Interviewer: The target is a NUDIX domain-containing protein from Actinomycetospora.

Target sequence: MWSASGPAGDAGVRVEVHDVTAPEGDRFDYPVVHLPQVAVALVVREGESGEEVLMLRTYRYPVNRYGWELPGGGVDDGEEARVAAAREVAEETGWRPRGPGRPLIDFEPLPGGVSTTVHVHLWRDAEPTDEPLDRHEPGRARWVPVSDVVRLAGAGELLGSGTLVGLLAYVAESTTSPQ

Starting minibinder: SKVKETYYFSDEDLEEIKRLLREGKEKGESIEEFLKRIKKENKKYYYYLKGMQNAFEIYDDDEAFFNIMINI

In silico complex, binder last:
């Protein structure tokens, strides 16, 4: 993951130290870490056996296991989350979302001491790109049946909050009729 | 609440923080020992580490603290 751009060498990270008062009246310094925002793409297509979602088969060293995650990455300064999500899909999967899509869900993943937002953006159309992937991990991208999402979530195979929240939000929305 | 200070981090700052974390892990420091040392050496880095510690709620597991913080 690249750092967000800014002044030369700026990682897009800042820490604000707040002067807070506890309920008992004690005062203390409370650091709030501001990280770059994150954009996550939920790209769906109609497959032969129902809807499929574009995902990455990912190895996560800290937990020493493979799992599934949605494509995504950091939002650059001045960049809209939609644009960042589309860029990340193309770079990571070799598919390009078509059309504007729409926001699905935004959330704060680490509200205790970190200020950042994850933006999940939905597209229902995508096309393969003609260009080689920037990454040297061919075959990582797979179309996964949406019908598997709840099972994968329960088995702990959906890695990261953007993936889990995004996919469950999509499934929940799809199972409720328009009101 | 009032913001007392704001610190900005470069890529070099974040890499240095990871180096310091690896050093603390290699020395076998507890979270308390490590954070006390960093606070004396670099208050800016201390506040970053404290904020991330709070976000992940890692107060008593030294190995988890170092492993998670190194890999963020």
């Amino acid at each position: 993951m690249w750092s967000a751009s800014g002044p030369a060498g700026d990682a897009g990270v800042r820490v604000e130290v707040h002067d807070v008062t506890a309920p008992e009246g004690d005062r203390f310094d409370y650091p709030v870490v501001h990280l770059p925002q994150v954009a996550v793409a939920l790209v769906v297509r109609e497959g032969e056996s129902g809807e499929e979602v574009l995902m990455l088969r990912t190895y996560r060293y800290p937990v020493n296991r493979y799992g599934w995650e949605l494509p995504g990455g950091g939002v650059d300064d001045g960049e809209e989350a939609r644009v960042a999500a589309a860029r990340e899909v193309a770079e990571e999967t070799g598919w390009r979302p078509r059309g504007p899509g729409r926001p699905l869900i935004d959330f704060e993943p680490l509200p205790g001491g970190v200020s950042t937002t994850v933006h999940v953006h939905l597209w229902r159309d995508a096309e393969p790109t003609d260009e080689p992937l920037d990454r040297h991990e061919p075959g990582r991208a797979r179309w996964v049946p949406v019908s598997d999402v709840v099972r994968l979530a329960g088995a702990g195979e959906l890695l990261g909050s953007g993936t889990l929240v995004g996919l469950l939000a999509y499934v929940a929305e799809s199972t409720t009729s328009p009101q | 609440s009032k913001v007392k200070e704001t610190y900005y981090f470069s890529d070099e700052d974040l890499e240095e923080i990871k180096r310091l974390l690896r050093e603390g892990k290699e020395k076998g420091e507890s979270i308390e020992e490590f954070l006390k040392r960093i606070k004396k050496e670099n208050k800016k880095y201390y506040y970053y580490l404290k904020g991330m510690q709070n976000a992940f709620e890692i107060y008593d597991d030294d190995e988890a603290f170092f492993n998670i913080m190194i890999n963020i």

Designer: All structures and binding changes here come from computational predictions, with nothing measured.

Interviewer: Take the binder mutant Val3Ile, Tyr47Arg, Tyr48Asn. Stronger, weaker or unchanged?

Designer: Predicted weaker. Ile3 keeps Val3's contacts, but the helix tyrosines' contacts vanish and the pose shifts. Tyr47 lay against target Val17 and Pro31 and hydrogen-bonded to Asp29, while Tyr48 covered target Val13, Val15 and Val33. Polar replacements probably suit this greasy surface poorly.

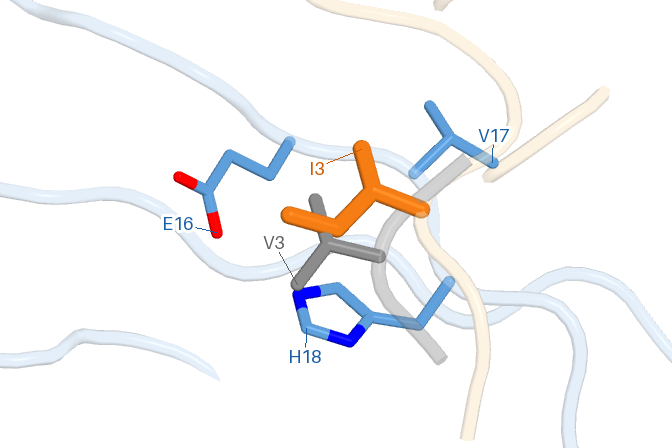
Val3Ile beside target Glu16, Val17 and His18, with the old side chain gray, the new orange and target residues blue. The close-ups each come from a single predicted structure, whose polar contacts are dashed; the discussion ignores those that don't recur across predictions.

Interviewer: What is the net effect of Tyr8Asp with Phe9Leu?

Designer: None is predicted. Asp8 trades packing against target Arg14 for a salt bridge with it. Leu9 keeps the backbone hydrogen bonds to target Ala11 and Val13 but no longer rests on Val15. The starting sequence remains the working design.

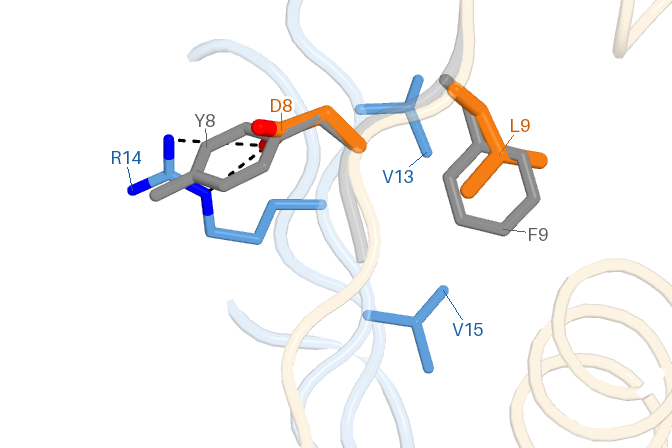
Phe9Leu and Tyr8Asp with target Val13, Arg14 and Val15.

Interviewer: Your call on Tyr8Val with Met52Leu: keep, cut or indifferent?

Designer: Indifferent; modelled binding is flat, so neither carries forward. Val8 only grazes target Arg14, suggesting that Tyr8's contact is dispensable. Leu52 sits against target Val33, as methionine did.

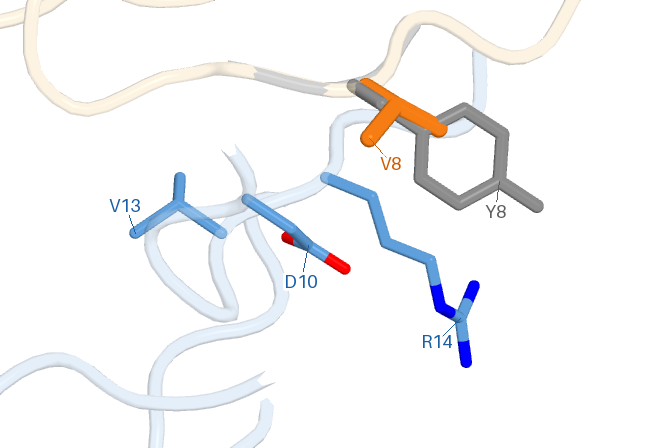
Tyr8Val near target Asp10, Val13 and Arg14.

Interviewer: Is the Asp11Thr, Asn71Tyr mutant a poorer binder than the working design?

Designer: No, it is predicted to be equivalent. Position 11 exchanges a hydrogen bond to target Ser3 for a backbone bond to Gly9. Tyr71 adds target Tyr61 to the existing Pro62 contact, without evident benefit. Neither is adopted.

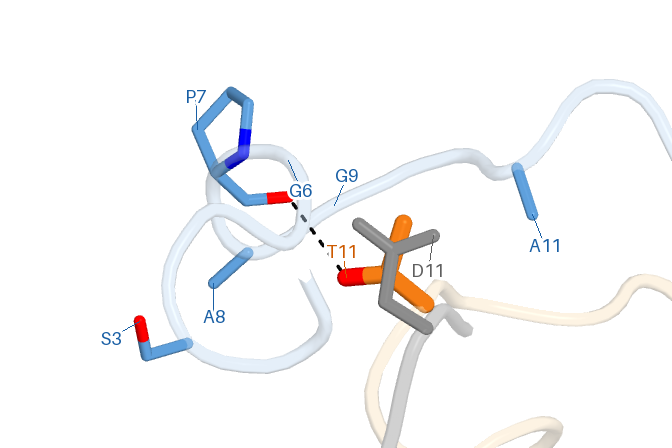
Asp11Thr near target Ser3, Gly9 and Ala11.

Interviewer: Where would you sort Glu5Tyr, Glu12Asp, Tyr47Trp: stronger, weaker or unchanged?

Designer: Unchanged in the prediction, so we leave it. Trp47 loses the hydrogen bond to target Asp29 but still covers Val17 and Pro31, so an aromatic face may matter more than the hydroxyl. Tyr5 keeps its backbone bond to target Val17 and adds packing there. Position 12 makes no lasting contact either way.

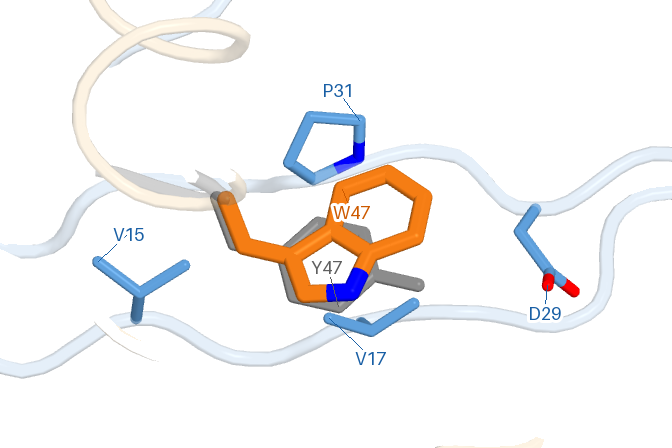
Tyr47Trp with target Val15, Val17, Asp29 and Pro31.

Interviewer: What do Val3Tyr, Phe9Ile and Asp11Glu do to binding overall?

Designer: A predicted net loss. Tyr3 stays on target His18 but leaves Glu16. Ile9 keeps its valine contacts but loses the backbone bond to target Ala11, and Glu11 lacks the bond to target Ser3. The cost cannot be assigned to any one substitution.

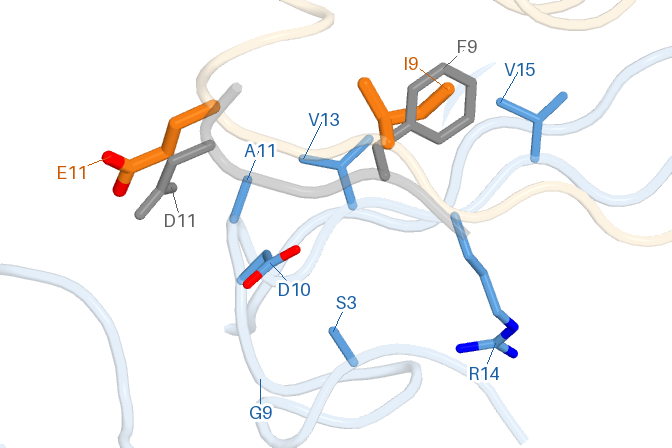
Phe9Ile and Asp11Glu near target Ser3, Ala11, Val13 and Val15.

Interviewer: Keep, cut or indifferent on Phe9Leu, Lys50Arg, Met52Phe?

Designer: Keep; predicted binding improves, and this becomes the working design. Where Met52 reached only target Val33, Phe52 also meets Leu35 and Val114, plausibly filling a hydrophobic patch more completely. Arg50 stays against target Pro31 and adds a hydrogen bond to the Asp29 backbone. Leu9 retains packing on target Val13 and Val15, though not the bond to Ala11. For now they share the credit.

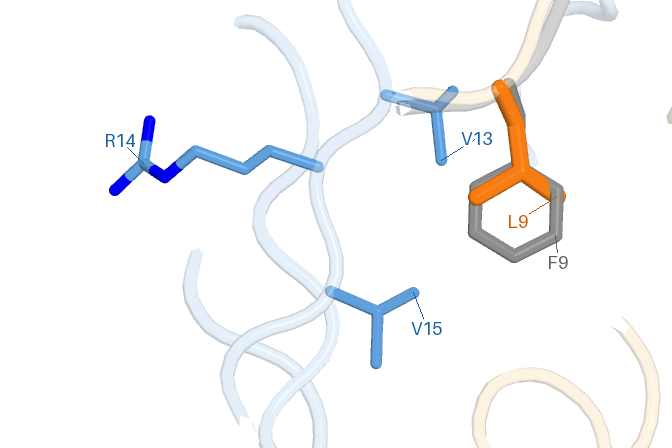
Phe9Leu with target Val13, Arg14 and Val15.

Interviewer: Does Arg50Lys with Phe52Glu give a poorer binder?

Designer: Yes, the model predicts a poorer one. Lys50 loses the bond to target Asp29 and hardly reaches Pro31. Glu52 merely brushes target Val33 and Val114. A carboxylate is costly to bury among nonpolar side chains, which may explain its retreat. We retain Arg50 and Phe52.

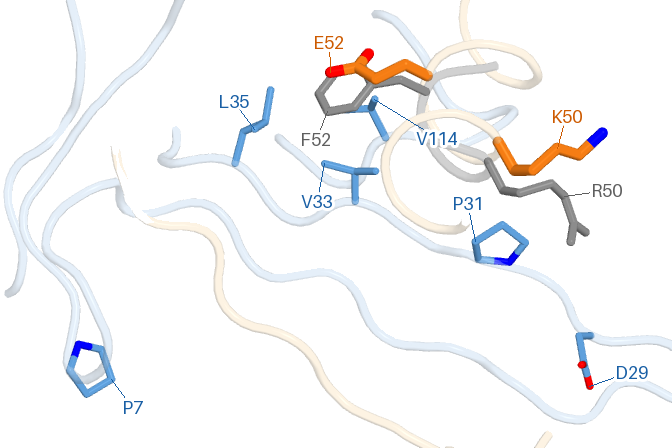
Phe52Glu and Arg50Lys near target Asp29, Pro31, Val33, Leu35 and Val114.

Interviewer: Which bin for Asp11Lys, Phe52Met, Ile72Ala: stronger, weaker or unchanged?

Designer: Weaker, by prediction. Met52 gives up target Leu35 and Val114, keeping only Val33. Lys11 skims the target loop where Asp11 touched Asp10, and position 72 has no stable contact before or after. Losing the ring is the likeliest cause, although it is not tested alone.

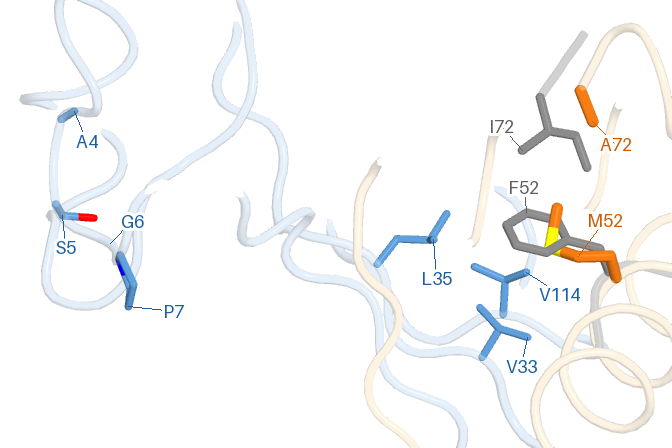
Phe52Met and Ile72Ala, with target Pro7, Val33, Leu35 and Val114 among the residues drawn.

Interviewer: And the net effect of Asp11Lys with Ala55Gly?

Designer: A predicted net gain, making this the working design. Lys11 now forms a backbone bond to target Gly9 and rests on Ala11. Gly55 largely gives up alanine's contacts with target Leu110, Gly113 and Val114, while Phe52 gains Leu110. Removing the methyl group may let the helix settle differently. Leu9 regains its bond to target Ala11, and Arg50 loses its contacts. Since Lys11 also appears in the previous, weaker mutant, it guarantees nothing by itself.

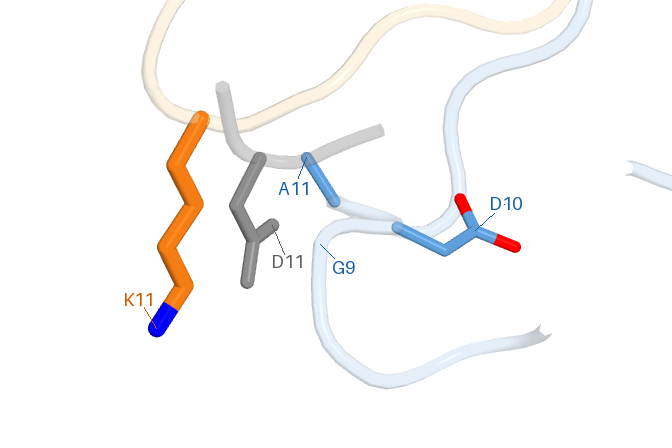
Asp11Lys with target Gly9, Asp10 and Ala11.

Interviewer: What is your call on Tyr7Trp, Tyr8Met, Phe56Gly?

Designer: Cut; computed binding worsens. Trp7 keeps the backbone pairing and adds packing on target Val15, and Met8 still lies against target Arg14. Gly56, however, has almost none of phenylalanine's contact with target Leu110. That lost hydrophobic cover is a plausible cause, and glycine can also loosen a helix.

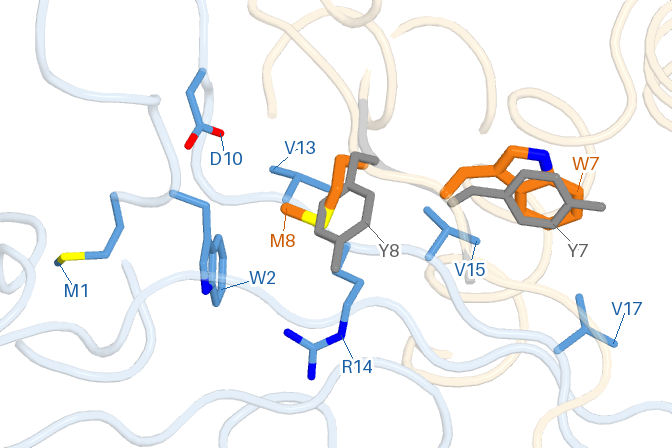
Tyr7Trp and Tyr8Met near target Arg14, Val15 and Val17.

Interviewer: Is Glu5Met, Glu12Asp, Phe56Asp a poorer binder than the working design?

Designer: Yes, predicted to be far poorer. No reliable bound arrangement emerges, so there are no new contacts to read. Glu5 paired with target Val17, Glu12 was peripheral, and Phe56 rested on target Leu110. Earlier substitutions at 5 and 12 are tolerated, so I suspect the charge placed beside that leucine.

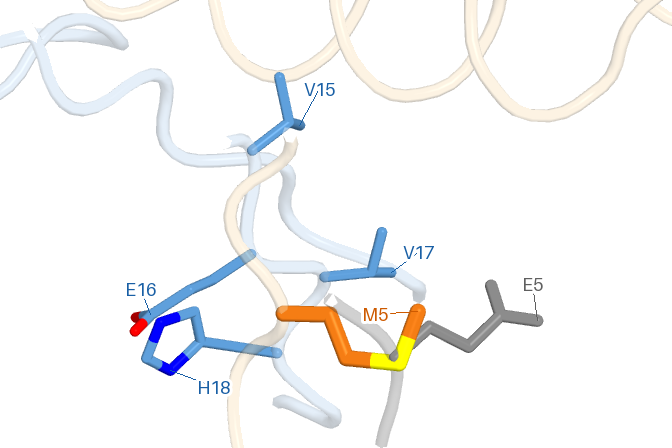
Glu5Met, laid onto the earlier design's pose, with target Val15, Glu16, Val17 and His18.

Interviewer: Stronger, weaker or unchanged for Leu9Tyr, Ser10Asp, Leu14His?

Designer: Expected to be weaker. Tyr9 keeps the valine contacts but loses the bond to target Ala11. His14 leaves that alanine for target Met1, and Asp10 loses serine's faint contacts. Elsewhere, binder Tyr48 lets go of target Val15 and Val33, and Phe52 of target Leu110, suggesting that the disturbance spreads to the helix carrying them.

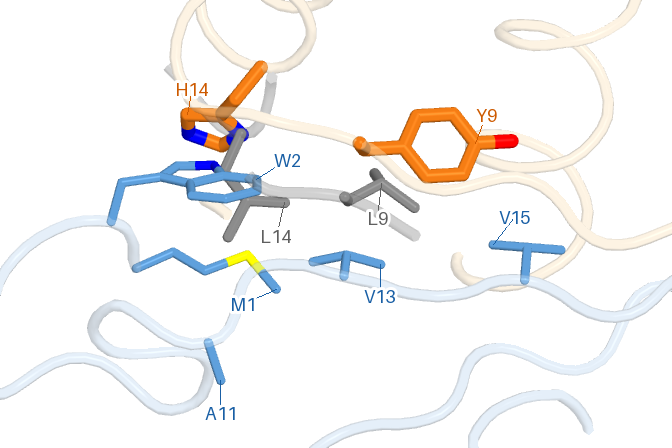
Leu9Tyr and Leu14His near target Met1, Ala11, Val13 and Val15.

Interviewer: How does binding change overall with Leu9Met, Leu14Val, Tyr48Asn?

Designer: A net loss is predicted. Met9 preserves leucine's contacts, but the shorter Val14 scarcely reaches target Ala11. Asn48 keeps only target Val15, dropping Val13 and Val33, and Phe52 again loses target Leu110. Both mutants containing Asn48 fare worse, consistent with a need for a broad ring there.

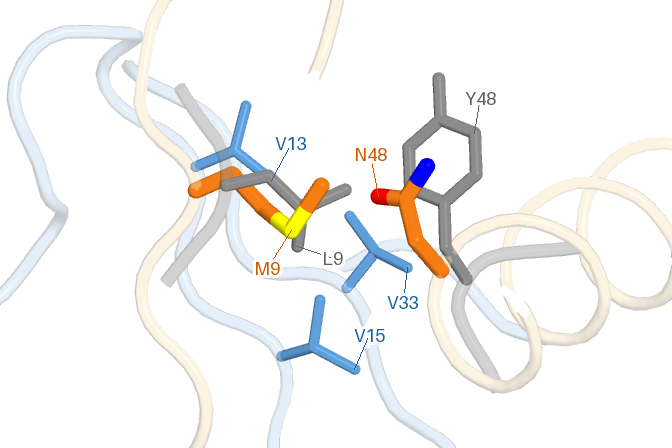
Leu9Met and Tyr48Asn with target Val13, Val15 and Val33.

Interviewer: Glu5Trp with Tyr8Val: keep, cut or indifferent?

Designer: Indifferent; predicted binding is level, so the working design stays. Trp5 has the same backbone bond and packing with target Val17 as glutamate. Val8 leaves target Arg14 for Gly12, and binder Leu9 and Leu14 shed some contacts at no apparent cost.

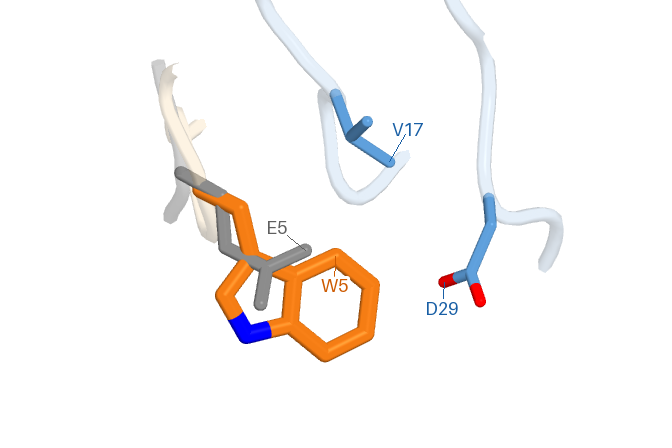
Glu5Trp near target Val17 and Asp29.

Interviewer: Which design is best overall?

Designer: The one carrying Phe9Leu, Asp11Lys, Lys50Arg, Met52Phe and Ala55Gly. It is predicted to bind far better than the start, with a confidently modelled interface.

Final sequence: SKVKETYYLSKEDLEEIKRLLREGKEKGESIEEFLKRIKKENKKYYYYLRGFQNGFEIYDDDEAFFNIMINI

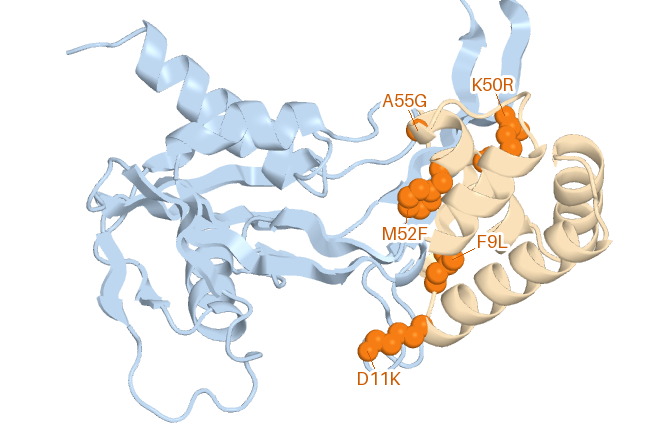
The final complex, with the target pale blue, the binder pale orange and side chains that differ from the start as orange spheres.

Interviewer: What does this target want from a binder?

Designer: The predictions favor a strand pairing with the target's backbone at Val13, Val15 and Val17, through binder positions 9, 7 and 4 to 5, with Lys4 forming a salt bridge to target Asp29. Side chains at 5 and 8 can vary. Leucine or phenylalanine suits 9, and Leu14 rests on target Ala11.

Beside that strand, they favor aromatic rings on a helix: tyrosine or tryptophan at 47 over target Val17 and Pro31, Tyr48 over the target's valines, Phe52 among target Val33, Leu35, Leu110 and Val114, and Phe56 against target Leu110. Lys11 and Gly55 are favored as a pair, while Arg50 ends with no steady contact.

Avoid small, polar or charged replacements for those rings. Every mutant with one is predicted to bind worse, though each carries other substitutions too.